# Side chains at the interface of a minibinder and StbA

The target was the StbA protein from Bacillota.

Target sequence: MKLGIDVGYSHTKVFGEGIEFSFKSTIEEGSLDIGNSLVVEFEGKTYTIGEENGLYANEINKMHSINFKVCLYTAIAKAMKNKTTEDIQLVTGLPAQYYQAQKEELIKELQGKKITITLNDSPKRFNITDVIIFPQSAGVLLLNPEKLVGDVCIVDIGGFTVDLSYFNGKKLRKLHTLELGMNILANTLVQKIKAKYEVSYDVLKVDDILDTKEIIKDGNIINIEELIDEVLQAHANLIDNRLKGIPEFNMSKRIYVGGGSLRLAKFINSEIDEDTIFTNAKAYYKIGCEKFEG

Starting minibinder: QSLSDRIDDFLEEFIEALQFVEDFAERRGYTIDEVFEGRIDEDDFDELYEELMERLIEEFGGASPIFLLIPFAEVRARLRQ

Every structure and outcome described here came from computational prediction rather than measurement.

## The contact helices and the loop before helix 4

The first candidate combined F14M, F36N and L68E, and was predicted to reduce affinity for the target. In the starting binder, F14 on helix 1 lay against target A96, Y99 and P135, F36 on helix 2 against target Q97, and L68 on helix 4 against target L141. The variant could not be placed reliably, so its contacts were unknown. Removing aromatic rings and putting a charge beside a leucine could both have hurt, but no single mutation could be blamed. The starting design remained the running best.

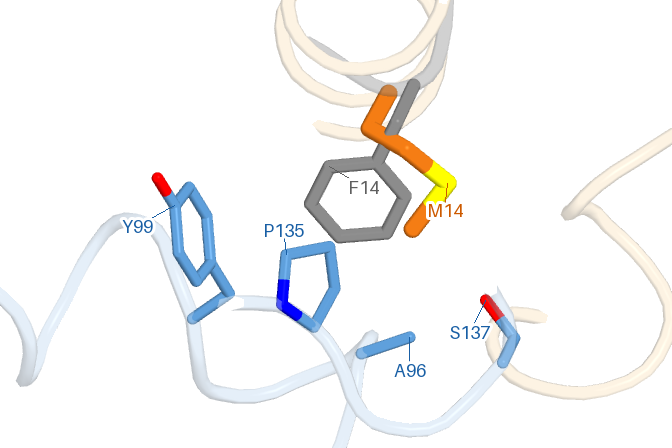
F14M beside target A96, Y99, P135 and S137, with the old side chain gray, the new one orange and target residues blue. Each close-up shows one of several predicted models, with close polar atoms joined by dashes; only those that persist from model to model count as bonds in the text.

When the binder took on A73N, its predicted engagement with the target was preserved. On helix 4, alanine had touched target T177, whereas asparagine packed against both D163 and T177 and hydrogen-bonded to them. Binder F10 meanwhile lost contact with target A138. Polar groups give up bonds to water on entering an interface, which may explain why the new bonds brought no net gain. The mutation was not kept.

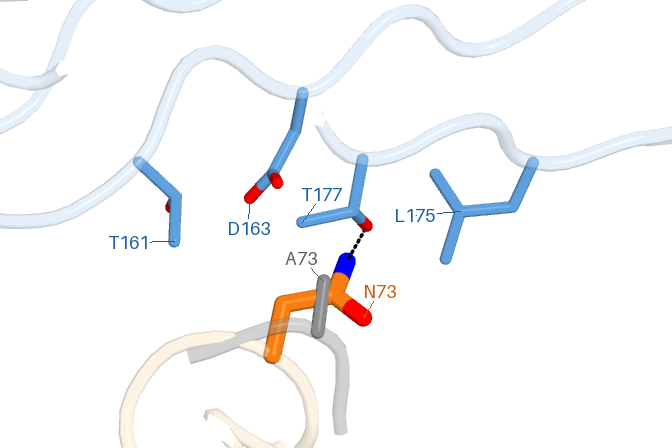
A73N near target T161, D163, L175 and T177.

With I15P, the modelled association deteriorated sharply. I15 had only grazed target Y99 and Q100, so its contacts offered little explanation, and the variant had no dependable pose. Proline lacks the backbone amide hydrogen that an ordinary helical turn requires, making distortion of helix 1 the likely cause. The starting design stayed.

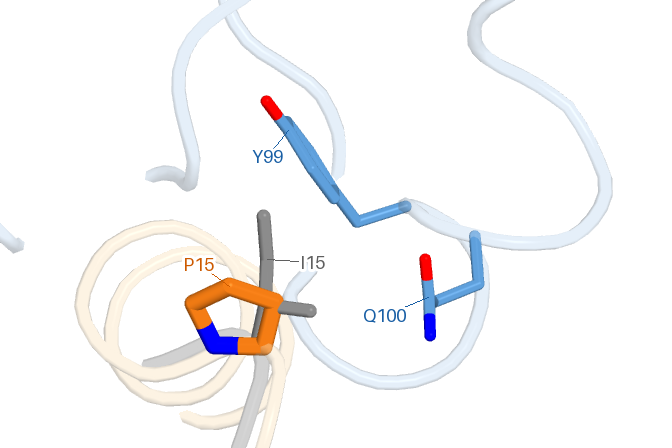
I15P laid onto the earlier design's pose, with target Y99 and Q100.

Upon mutation to I32R, G61P and I70K, the complex was predicted to form more readily. On helix 4, I70 had lacked a steady partner, while lysine made a salt bridge with target D156. In the loop, G61 had skimmed target K171 and R173, while proline formed a backbone-to-backbone hydrogen bond with target L172. Position 32 on helix 2 remained marginal, brushing target Q97 and now A101.

The pose also shifted: binder Y49 gained a hydrogen bond to target T177, and binder M53 and I57 settled against target L175 and L172, respectively. Charge pairing and a stiffer loop were plausible contributors, though neither was tested alone. This candidate became the running best.

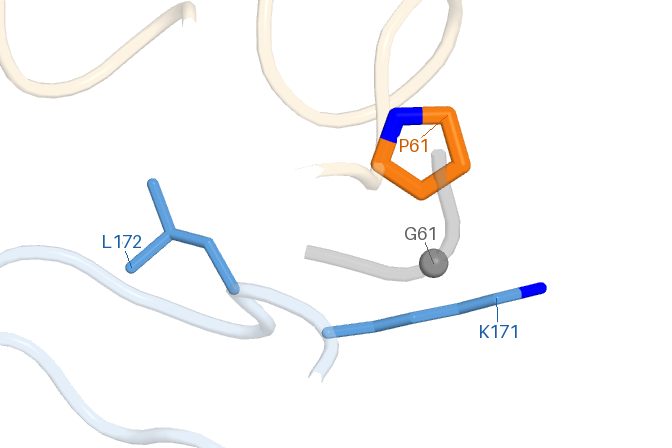
G61P with target K171 and L172, the old binder laid onto the new pose.

## The target-facing side of helix 1

The I15A variant gave about the same predicted affinity as the running best. Isoleucine had now been resting on target Y99, whereas alanine only just reached Q100. The hydrogen bonds from binder Y49 to target T177 and from binder P61 to target L172 also disappeared. Alanine's preference for helices may have offset these losses, but the contacts alone did not explain the tie. I15 was retained.

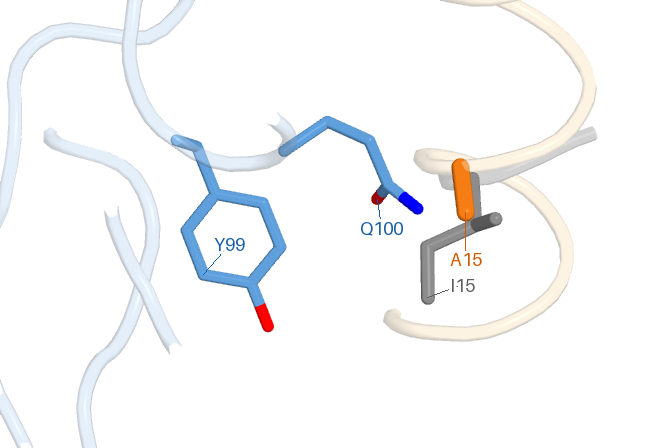
I15A beside target Y99 and Q100.

The L18Q substitution was neutral with respect to predicted affinity. Glutamine maintained leucine's contact with target Q100 and added a hydrogen bond to the backbone of target A96. This spot on helix 1 apparently accepted a polar side chain without rewarding the extra bond, and the mutation was left out.

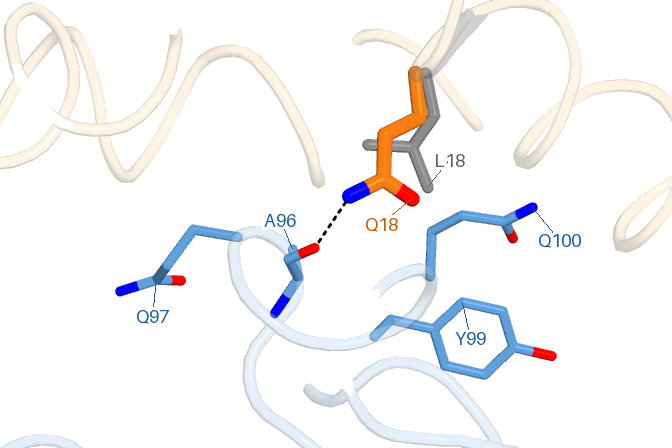
L18Q among target A96, Q97, Y99 and Q100.

When the binder took on F14Y, its computed engagement was essentially unchanged. Either ring lay against target A96, Y99 and P135, suggesting that the site had room for a hydroxyl but little use for it. Binder L3, F10 and L18 picked up contacts with target L143, L142 and A96, respectively, while binder P71 lost target Q97. The running best kept its phenylalanine.

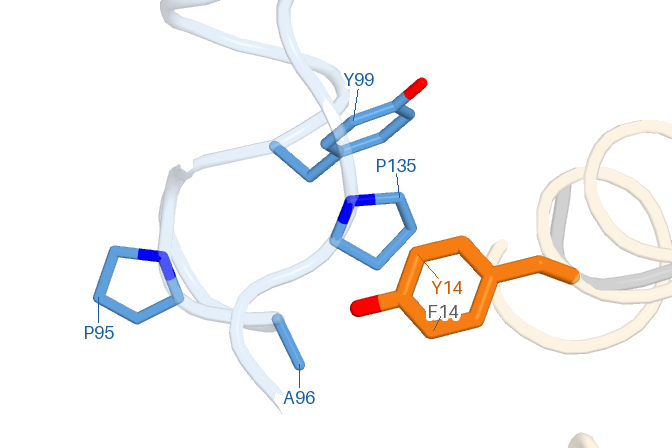
F14Y with target P95, A96, Y99 and P135.

With D8S, the predicted association weakened. Near the start of helix 1, aspartate had formed a salt bridge with target K291. Serine still hydrogen-bonded to that lysine but carried no charge, and binder I7 lost its contact with target E290. The result suggested that a neutral hydrogen bond could not replace the charge pair here, and D8 stayed.

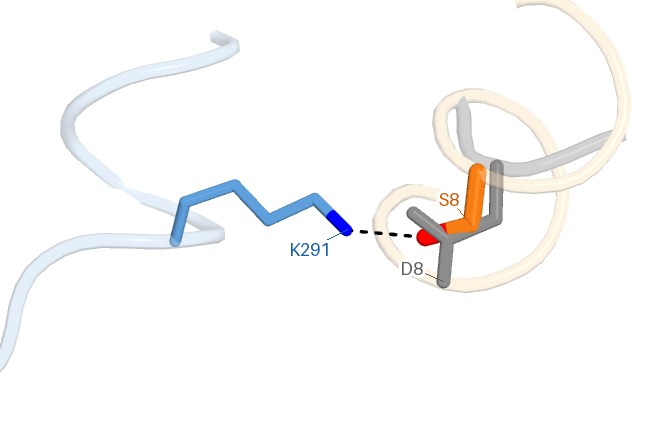
D8S opposite target K291.

## Helix 4 alongside helices 1 and 2

Upon introduction of D8E, R32K and F67Y, the complex was expected to form less readily. Glutamate preserved the salt bridge with target K291, while lysine at 32 lost arginine's faint contacts with target Q97 and A101. On helix 4, tyrosine lay against target S137, A138 and L141 as phenylalanine had, and added a hydrogen bond to the S137 backbone. Binder R6 also gained a bond to the backbone of target L142, and binder Q81 one to target N183. These contacts did not account for the decline, and the candidate was dropped.

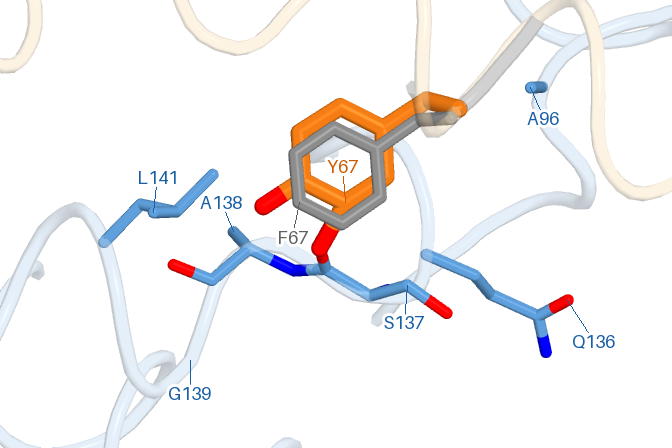
F67Y near target A96, Q136, S137, A138, G139 and L141.

The variant carrying E37V, L69K and E74L showed a loss of predicted affinity. On helix 2, valine could not maintain glutamate's hydrogen bond to target Y98. On helix 4, position 69 traded hydrophobic contact with target L175 for a weak approach to D163 and S165, while position 74 stayed against target F160. Binder K70 lost its salt bridge with target D156, and binder F67 and P71 lost target S137 and Q97, respectively. Any of these losses could have mattered, and none of the mutations was kept.

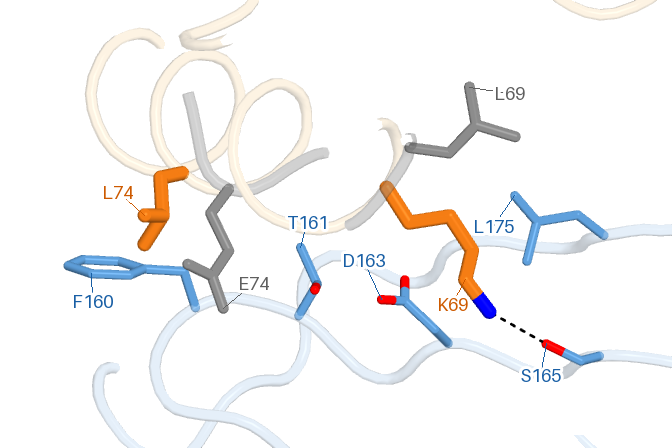
L69K and E74L with target F160, T161, D163, S165 and L175.

The F67V substitution enhanced predicted affinity. Phenylalanine had spanned target S137, A138 and L141, whereas valine packed only against A138. Reduced contact did not itself explain a gain, but a smaller side chain may have let helix 4 sit more comfortably against this target loop. F67V joined the running best.

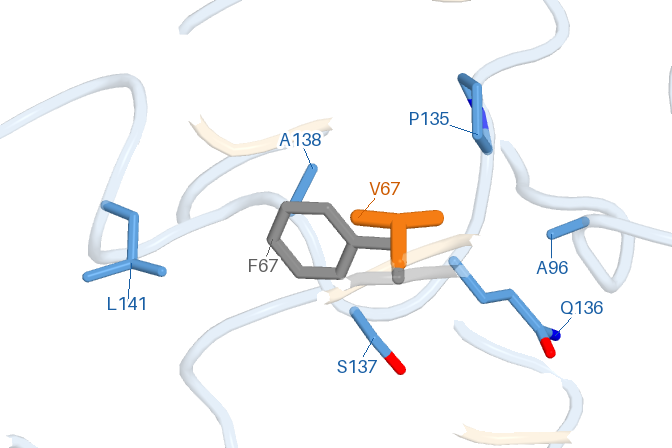
F67V among target A96, P135, Q136, S137, A138 and L141.

When this binder took on I15A, its predicted engagement was enhanced. A glancing contact with target Y99 gave way to one with Q100, and binder I7 gained contact with target L142. The same mutation had been neutral before F67V, so its value appeared to depend on the surrounding design. Taken with the proline result, this suggested that position 15 mattered more for supporting helix 1 than for touching the target. I15A was carried forward.

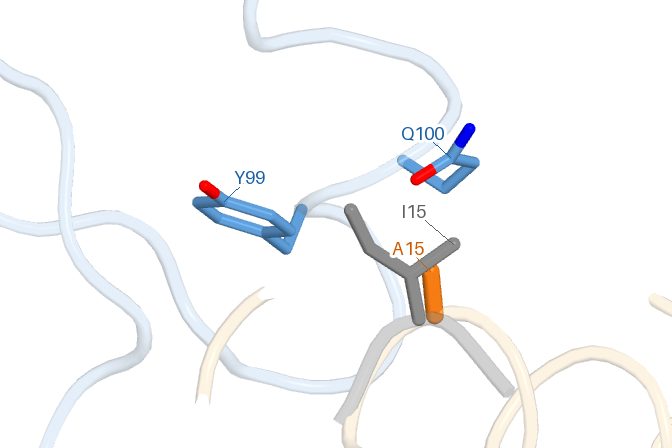
I15A next to target Y99 and Q100.

With F10L, L68M and A73L, the modelled association deteriorated greatly. F10 on helix 1 had covered a hydrophobic patch of target F134, P135, A138 and L142, of which leucine reached only F134. Nearby, binder L3 lost target L143, and binder R6 lost both target P145 and its bond to the L142 backbone.

On helix 4, position 68 gave up a slight contact with target A96, position 73 extended from target T177 to D163 and L175 as well, and A63 gained target F167. Uncovering the hydrophobic patch was a plausible cause, although F10L was not tested alone. The running best was unchanged.

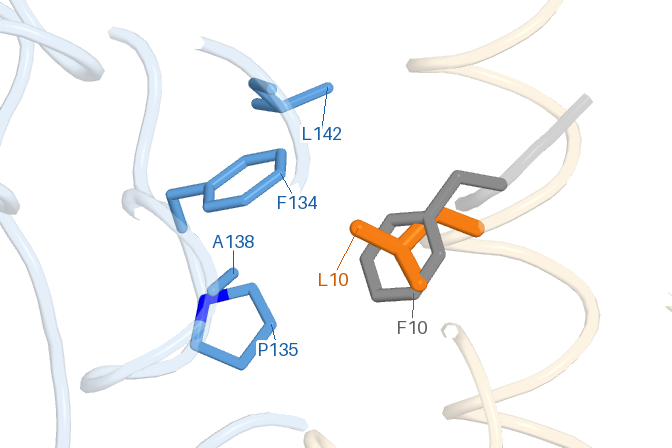
F10L with target F134, P135, A138 and L142.

Upon mutation to L18A, A25L and E37L, the complex was computed to form more readily. On helix 2, glutamate had by now only grazed target Y98, while leucine packed against target I60, a natural hydrophobic pairing. On helix 1, alanine at 18 largely withdrew from target Q100, and position 25 had no steady partner before or after. Binder L3 moved from target L143 to L142, R6 switched its bond from the backbone of target L142 to that of L141, F10 gained target L141, and I7 lost target L142. The I60 contact may have helped, but its share could not be separated. All three mutations entered the running best.

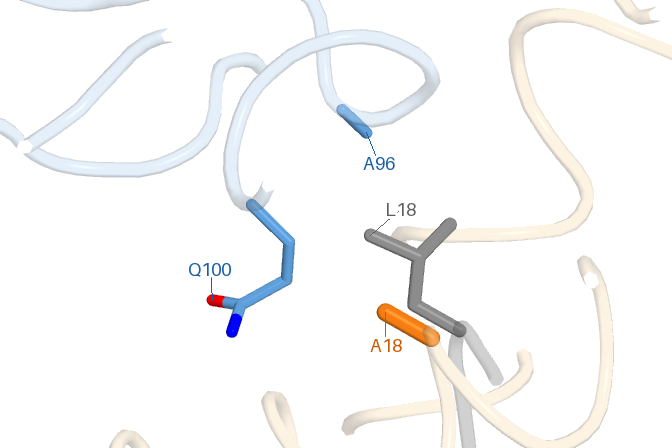
L18A beside target A96 and Q100.

## The first turns of helix 4

The variant combining A17Q, I66A and V67F lost predicted affinity. Position 17 on helix 1 had no steady target contact in either form. I66 had lain across target S165, F167 and L172, while alanine retained only L172. Phenylalanine at 67 added target L141 to valine's contacts with S137 and A138. Binder L3 and R6 returned to target L143 and L142, respectively, and binder F10 exchanged target L141 for L142. Either helix 4 mutation could have contributed, and the candidate was set aside.

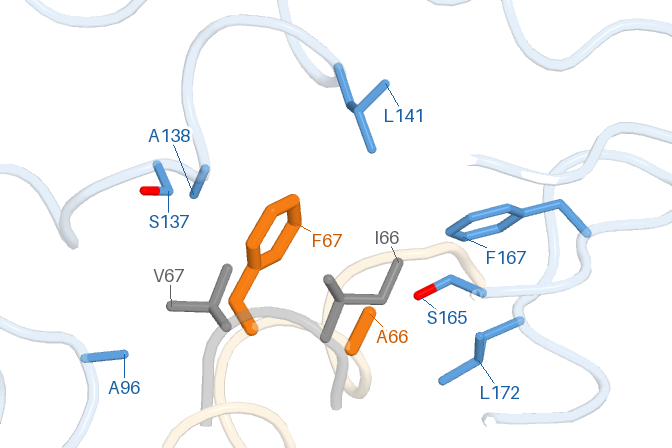
V67F and I66A with target S137, A138, L141, S165, F167 and L172.

The I66A substitution alone reduced predicted affinity. Alanine lost target F167 and scarcely reached S165 and L172, while binder L3, R6 and F10 shifted as in the previous candidate. Shortening this side chain was therefore enough to cause a decline, probably because isoleucine's bulk was needed to cover the largely hydrophobic surface of these target strands. I66 stayed.

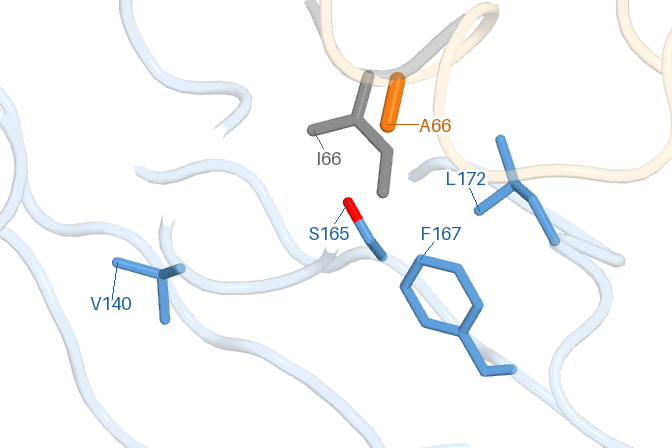
I66A near target V140, S165, F167 and L172.

When the binder took on D33E, R55E and V67F, its predicted engagement was severely impaired. Neither position 33 on helix 2 nor position 55 on helix 3 had steady target contacts before or after. Phenylalanine again added target L141 to S137 and A138. Binder A63 also gained target L141 as binder F10 lost it, and binder L3 and R6 again moved to target L143 and L142. The decline agreed with the earlier preference for valine, but the contacts did not explain its size. Reversing the charge at 55 might also have disturbed the binder itself. The running best stood.

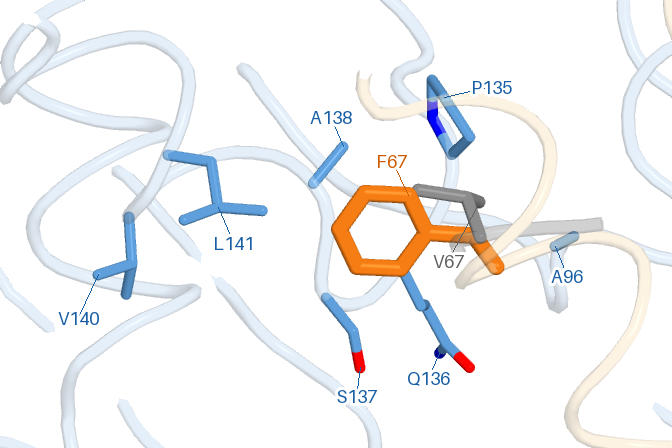
V67F among target A96, P135, Q136, S137, A138, V140 and L141.

## The interface as a whole

The best design overall carried I15A, L18A, A25L, I32R, E37L, G61P, F67V and I70K. It was predicted to be far better than the start, and its interface was modelled with confidence.

Final minibinder: QSLSDRIDDFLEEFAEAAQFVEDFLERRGYTRDEVFLGRIDEDDFDELYEELMERLIEEFPGASPIVLLKPFAEVRARLRQ

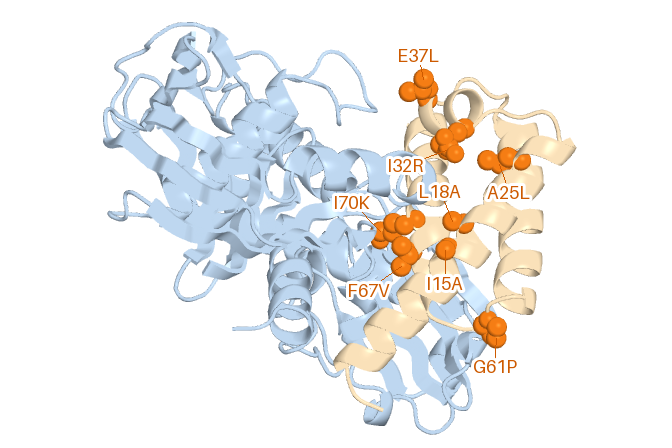
The final complex, with the target pale blue, the binder pale orange and side chains that differ from the start as orange spheres.

On binder helix 1, the predictions favored a negative charge at position 8, facing target K291. The best design retained aromatic rings at 10, over target F134, P135, A138 and L141, and at 14, against target A96, Y99 and P135, where tyrosine served equally well. Alanine suited position 15 once valine occupied 67.

On helix 4, they favored a substantial hydrophobic side chain at 66, against target F167 and L172, and a compact one at 67, against target S137 and A138. In the final model, binder L69 covered target L175, and binder R76 and R80 paired with target E179. Lysine at 70 facing target D156 and D163, proline at 61 beside target L172, and leucine at 37 against target I60 were also favored, though only as parts of combinations.

The predictions argued against proline at 15, removing the charge at 8, trimming 66 to alanine and placing an aromatic ring at 67. Less directly, they disfavored shrinking 10 or putting a charge at 68 or 69. Extra hydrogen bonds from 18 or 73 brought no predicted benefit, so this target appeared to reward paired charges and well-fitted hydrophobic side chains more than added contacts as such.